Scientist: The target is an Lrp/AsnC family transcriptional regulator from Actinomycetes, possibly just one domain of it.

Its sequence: MRKPLDPVDKEIVRLLVTHGRISHQELAQRVHVSRPAVHERVKRLEQDGVIRGYRAVIDWSAIDLGLCAFVSVQADHDLLGTLADRLFGLTTNEARVEECHRVTGQWCALLKVRTASPVALQQLLDDILTIEGVDAVVTTIVLSSSEAVSRASPG

The starting 70-residue minibinder: MSEYKFKEIDGGNKVLAEKDGITVEAERGKIDGKPVAIFDYPKSFSPEKRELYLELMKKLVKELKEEEKQ

Folding the sequences together gives this model.
Amino acid sequence: MRKPLDPVDKEIVRLLVTHGRISHQELAQRVHVSRPAVHERVKRLEQDGVIRGYRAVIDWSAIDLGLCAFVSVQADHDLLGTLADRLFGLTTNEARVEECHRVTGQWCALLKVRTASPVALQQLLDDILTIEGVDAVVTTIVLSSSEAVSRASPG
Amino acid sequence: MSEYKFKEIDGGNKVLAEKDGITVEAERGKIDGKPVAIFDYPKSFSPEKRELYLELMKKLVKELKEEEKQ
């Protein structure tokens, strides 16, 4: 059983959500604890799975994956335990499955994908449709997204 | 010999692509004021529909890029 987060843990997490590269020194100053205490807390938050990882927020067109789409997948209910891993496994150099969400309603999964071109997107959709039990996809092509990011680390 | 034909329908909310009596369509919409294109892509599509769908997707991606510049 995971320990409840105390207010210091919660504030560290909030700062990291918007300042992913904030230093432990700056965290310590903001939450009023020592730098070694921040280090231990962050390590525990990572070990406990509260912090599940870190990633860059990028301009995907800079790496030739500028065609963004959301893909709703209709699949048999028996596949839901393995579907996400199968979908992430379809990532190639031209088409990346960035996110997969299990959703309610007639659609079983919602993907966010980044692809190089309409051809690459169609190939990904065809690959999804080869999964046994997947019946249909609906695709919404998006040119831009807005994301909450910090402009720079304060430190 | 046949050419791809594209037609605006539903007051411009949908685009129909056609070749040799085969048709596919896409829906235009907006998310957060920005244009998007929405496609239904069922497993039952024939190879001819998949080809036509690709051409419709290319057209609409080009349109979306042109609209974004405005």

What is the site like?

Colleague: The binder's fourth strand pairs with the target strand spanning Asp135 to Val142, while its helix lies against the target helix running from Pro118 to Leu129. All structures and binding effects here are computed predictions, with nothing measured.

Scientist: What does the binder mutation p.Pro47Glu do?

Colleague: The design ranks about level with the parent sequence, which stays. Neither residue makes lasting contact with the target from this spot in the binder helix.

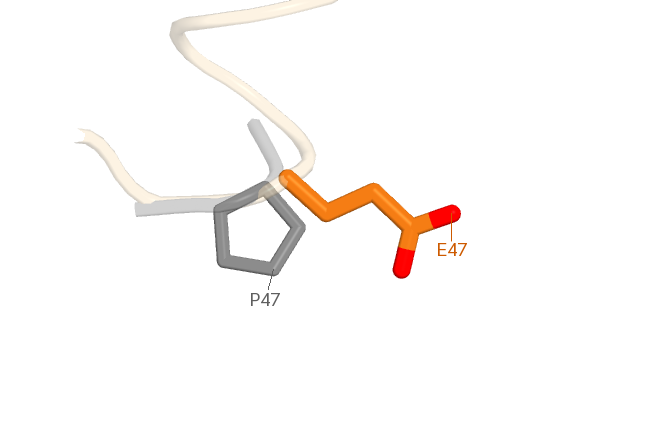
Close-up of p.Pro47Glu, with the old side chain gray and the new orange; target residues, blue in these close-ups, are too distant to appear. Only one of the repeated predictions is pictured each time, with dashes for its possible hydrogen bonds; the text counts only contacts that most of the models share.

Scientist: And p.Lys43Ile with p.Arg50Lys?

Colleague: That ranks far lower, with no reliable binding pose. In the parent, the binder's loop residue Lys43 hydrogen-bonds to the backbone of target Leu129 and Val134, and its helix residue Arg50 forms a salt bridge with target Asp126. Isoleucine's side chain cannot donate hydrogen bonds, but either mutation could be responsible.

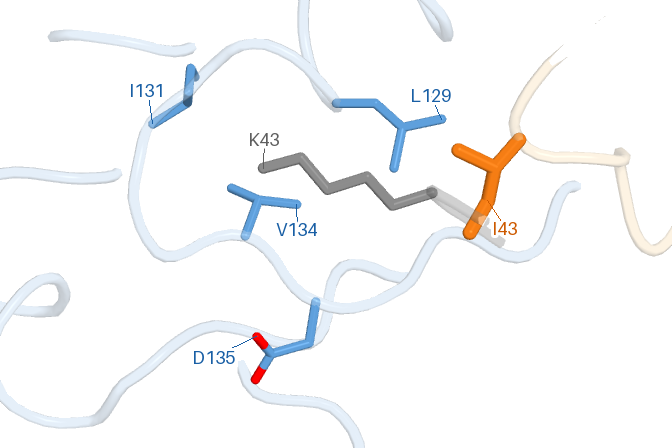
Position of p.Lys43Ile beside target Leu129, Val134 and Asp135.

Scientist: What about p.Leu54Ala in the binder helix?

Colleague: It ranks lower. Leucine rests against target Pro118, Val119 and Gln122, whereas alanine only grazes Gln122. The lost nonpolar coverage probably outweighs the contacts gained elsewhere.

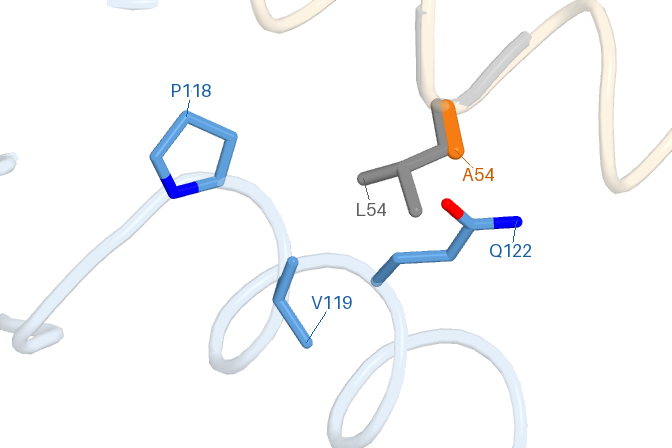
View of p.Leu54Ala with target Pro118, Val119 and Gln122.

Scientist: How does p.Arg50Gln fare?

Colleague: Lower than the parent sequence. The backbone hydrogen bond to target Gln122 survives, but neutral glutamine gives up the salt bridge to target Asp126, a likely cause.

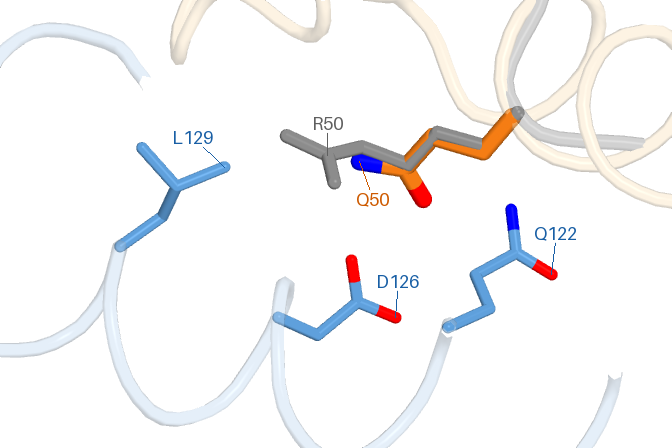
Close-up of p.Arg50Gln near target Gln122, Asp126 and Leu129.

Scientist: And p.Glu68Arg, near the end of the binder helix?

Colleague: The ranking is essentially unchanged, so the parent stays. Glutamate only brushes target Leu143 and Ser144, and arginine finds no stable partner, so charge seems unimportant here.

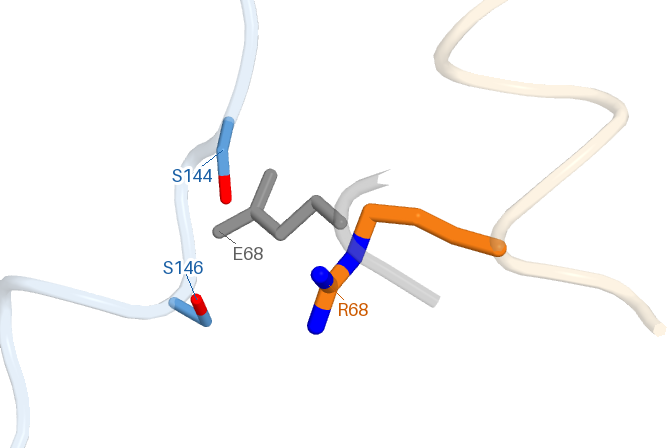
View of p.Glu68Arg near target Ser144 and Ser146, with the old binder laid onto the new pose.

Scientist: What happens with p.Tyr41Phe and p.Met57Gly?

Colleague: The design ranks far lower, and its placement is uncertain. In the parent, the binder's strand residue Tyr41 lies against target Leu125, Leu129 and Val137 and hydrogen-bonds to Gln122 and Asp126. Binder Met57 covers target Pro118, Leu121, Gln122 and Ile141. Phenylalanine lacks the hydroxyl, while glycine removes a side chain and tends to destabilize helices. Both could contribute.

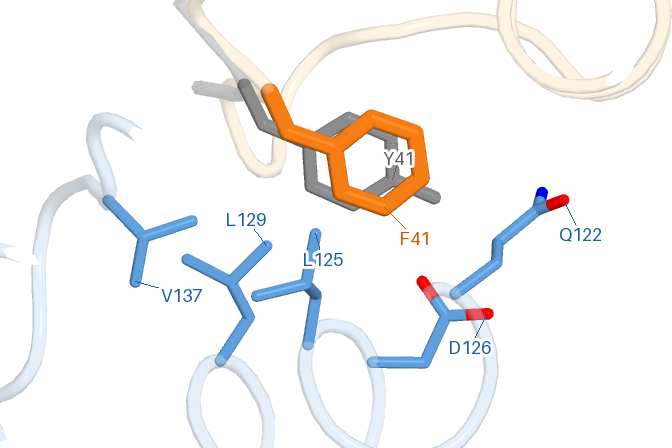
Position of p.Tyr41Phe among target Gln122, Leu125, Asp126, Leu129 and Val137.

Scientist: What does p.Phe39Tyr do on that binder strand?

Colleague: It ranks lower. The backbone bond to target Thr139 and the contact with Ile141 remain, and the ring now touches Thr139 too, but binder Tyr53 loses target Leu125. Perhaps the added hydroxyl disturbs this largely nonpolar neighborhood.

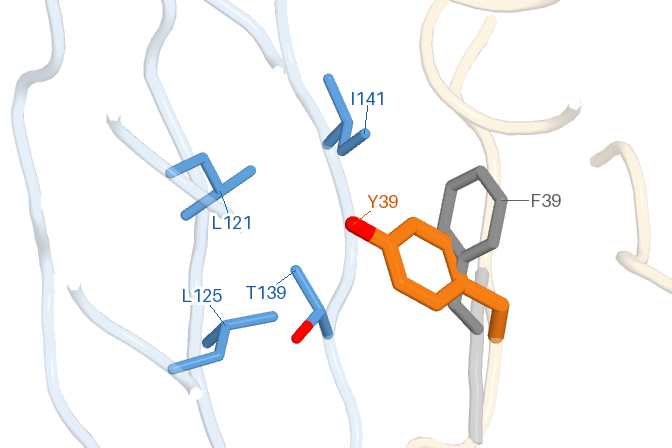
Close-up of p.Phe39Tyr with target Leu121, Leu125, Thr139 and Ile141.

Scientist: Suppose the binder helix takes p.Leu54Met and p.Leu64Phe?

Colleague: This pair also ranks below the parent sequence. Methionine keeps target Pro118, Val119 and Gln122, and phenylalanine keeps Leu143. Binder Met57 loses target Gln122, but the contacts offer no clear explanation.

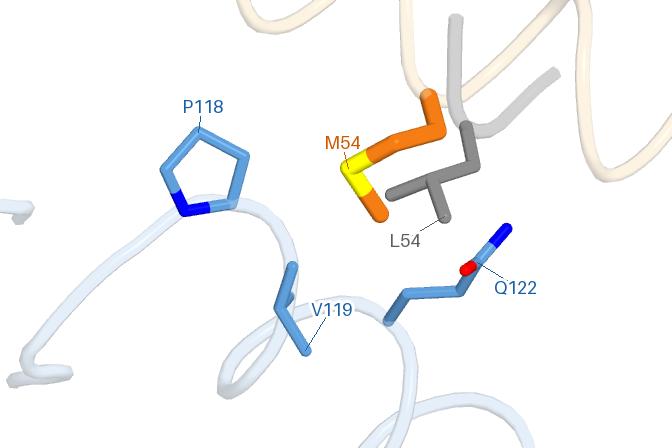
View of p.Leu54Met against target Pro118, Val119 and Gln122.

Scientist: And p.Phe39Val with p.Lys43Arg?

Colleague: They rank about the same as the parent, which is retained. Arginine preserves lysine's hydrogen bonds to the backbone of target Leu129 and Val134, suggesting that another long, positive donor can serve. Valine loses target Ile141 but maintains strand pairing with Thr139, to which binder Tyr53 now hydrogen-bonds as well.

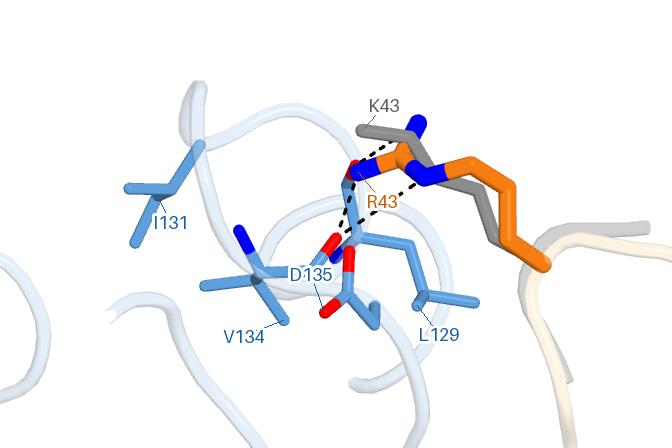
Position of p.Lys43Arg beside target Leu129, Val134 and Asp135.

Scientist: How about p.Leu54Ile with p.Lys65Arg?

Colleague: That design ranks lower. Arginine, late in the binder helix, touches target Leu143 more fully than lysine does, but isoleucine keeps only Gln122, losing Pro118 and Val119. Its branching near the backbone may fit poorly, although the mutations' effects cannot be separated.

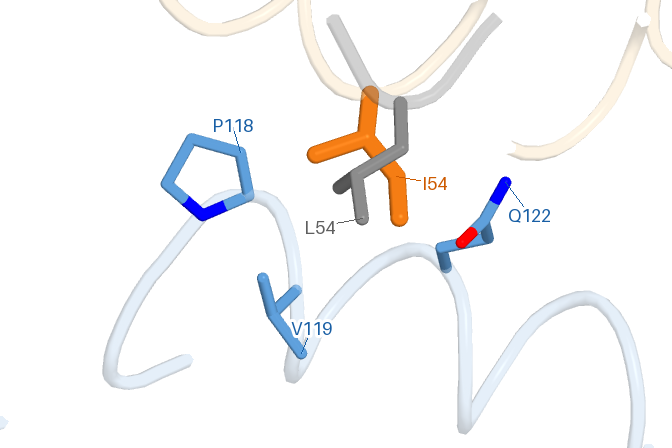
Close-up of p.Leu54Ile with target Pro118, Val119 and Gln122.

Scientist: What comes of p.Tyr41Phe with p.Val61Ile?

Colleague: It ranks far lower, without a trustworthy pose. Binder Val61 normally sits against target Leu67, Pro118 and Ile141, where isoleucine might be crowded. Still, both designs containing Phe41 fall sharply, which suggests the tyrosine hydroxyl matters, though neither isolates it.

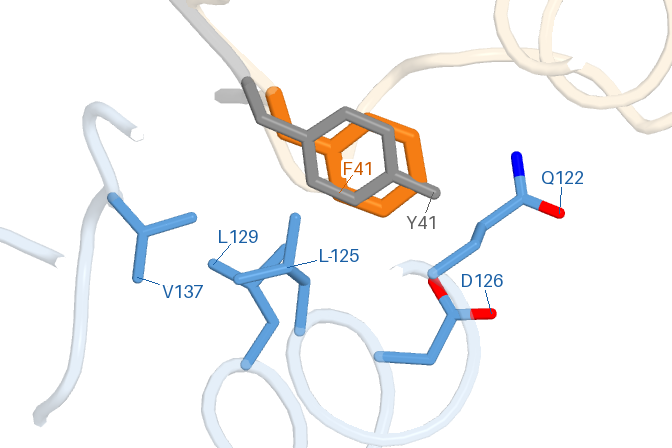
View of p.Tyr41Phe among target Gln122, Leu125, Asp126, Leu129 and Val137.

Scientist: And p.Tyr53Trp in the binder helix?

Colleague: This one ranks higher and becomes the parent sequence. Tyrosine touches target Leu125, and tryptophan extends to Gln122 as well. Binder Tyr41 also gains packing with that glutamine, although binder Met57 loses it and Val61 loses target Ile141. Engaging Gln122 from position 53 plausibly helps.

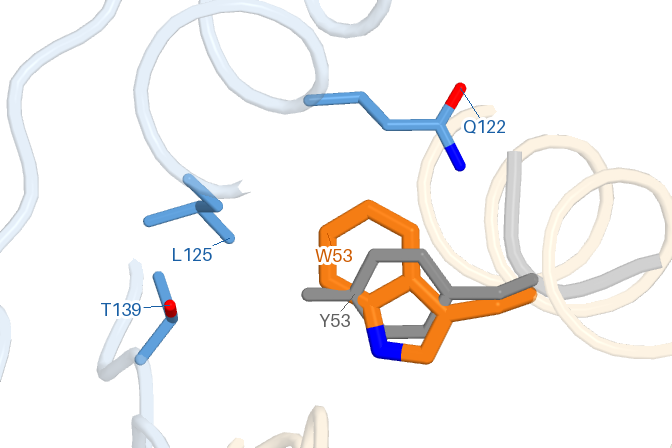
Close-up of p.Tyr53Trp with target Gln122, Leu125 and Thr139.

Scientist: On that parent, what do p.Val36Ile and p.Lys43Glu do?

Colleague: Together they rank lower. Isoleucine keeps the binder strand's contact with target Thr140. Glutamate retains the backbone pairing with target Asp135, but loses the hydrogen bonds to Leu129 and Val134 and brings negative charge close to that aspartate. It is therefore the likelier cause.

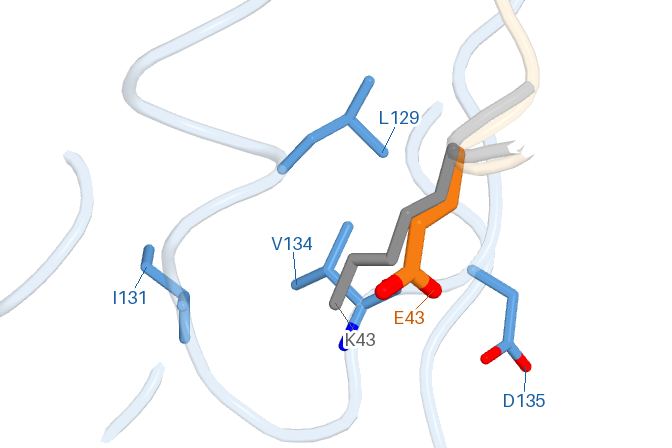
Position of p.Lys43Glu beside target Leu129, Val134 and Asp135.

Scientist: What about p.Asp40Gln with p.Trp53His?

Colleague: The design ranks higher, and both mutations enter the parent sequence. Histidine trades tryptophan's packing for a hydrogen bond to target Gln122, which also gains contacts from binder Leu54 and Met57. On the binder strand, Gln40 only skims target Val137 and Val138, as aspartate does. The histidine bond may explain the gain, but removing a negative charge could contribute. Binder Arg50 loses its salt bridge to target Asp126, so that pairing appears dispensable here.

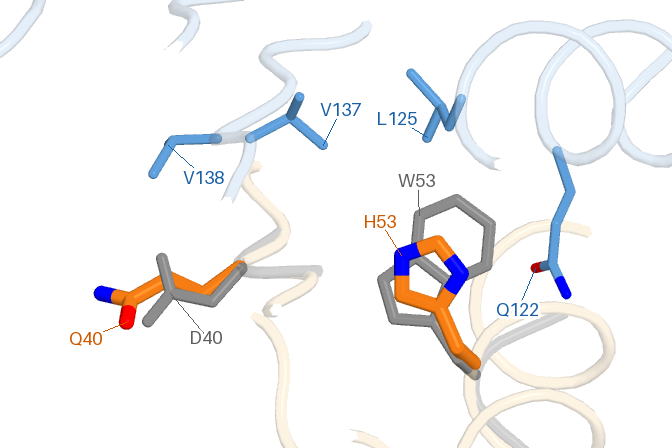
View of p.Trp53His and p.Asp40Gln with target Gln122, Leu125, Val137 and Val138.

Scientist: And p.Leu54Glu with p.Lys58Arg?

Colleague: These rank lower than the new parent. Arginine keeps the binder helix's contact with target Pro118. Glutamate still touches target Val119 and Gln122, but loses Pro118 and the backbone hydrogen bond to Gln122. Charge probably suits this nonpolar patch poorly, though arginine may share responsibility.

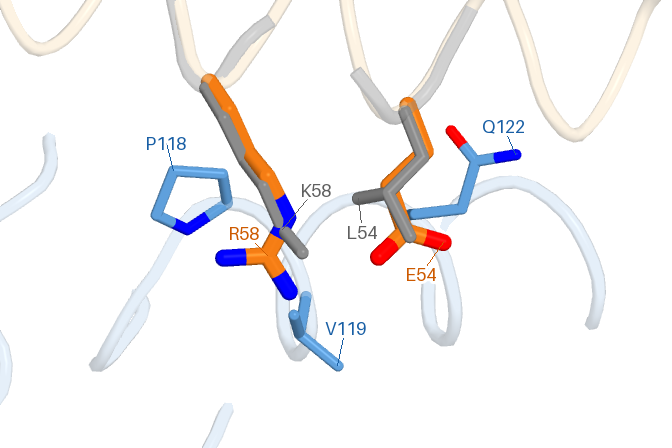
Close-up of p.Leu54Glu and p.Lys58Arg near target Pro118, Val119 and Gln122.

Scientist: How do p.Val36Tyr and p.Glu68Phe compare?

Colleague: They rank roughly even with the parent, which stays. Phenylalanine settles against target Leu143 and Ser144, where glutamate makes little contact. Tyrosine, however, loses valine's contacts with target Thr140 and Val142, and binder Ala37 loses its strand pairing with target Ile141. Gains and losses may cancel.

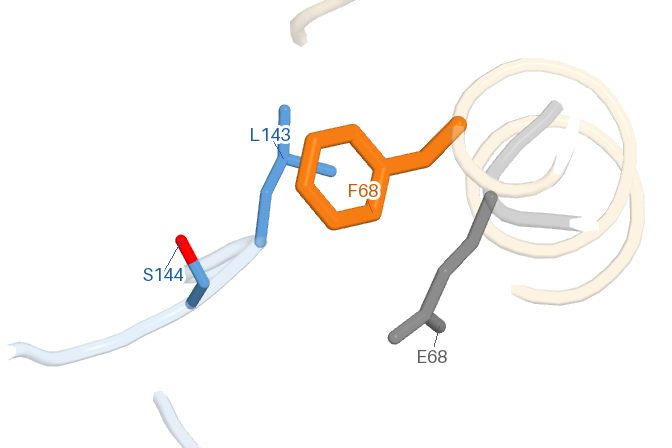
View of p.Glu68Phe beside target Leu143 and Ser144.

Scientist: Which design is best overall?

Colleague: The one carrying p.Asp40Gln and p.Tyr53His relative to the start. It ranks far higher than the starting design, with a confidently predicted interface.

Its sequence: MSEYKFKEIDGGNKVLAEKDGITVEAERGKIDGKPVAIFQYPKSFSPEKRELHLELMKKLVKELKEEEKQ

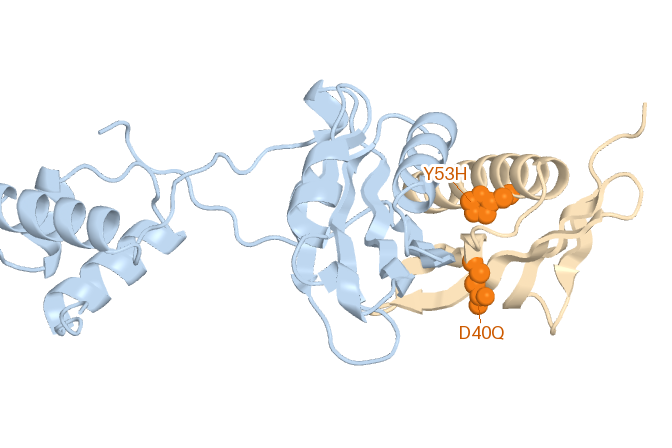
The final complex, with the target pale blue, the binder pale orange and side chains differing from the start shown as orange spheres.

Scientist: So what does this target want from a binder?

Colleague: The predictions favor a strand whose Ala37, Phe39 and Tyr41 pair with the backbone of target Ile141, Thr139 and Val137. Binder position 41 appears to need tyrosine, for both ring and hydroxyl, and position 43 a long, positive donor, lysine or probably arginine.

On the binder helix, they favor Leu54 over target Pro118 and Val119, with nonpolar Met57, Val61 and Leu64 continuing the interface. Position 53 does best engaging target Gln122, with tryptophan or, alongside Gln40, histidine. Arginine is preferred to glutamine at 50, while positions 47 and 68 seem tolerant.

They argue against tyrosine at binder position 39 and alanine at 54. Less certainly, because these come paired with other mutations, they disfavor phenylalanine at 41, isoleucine or glutamate at 43, glycine at 57, and methionine, isoleucine or glutamate at 54.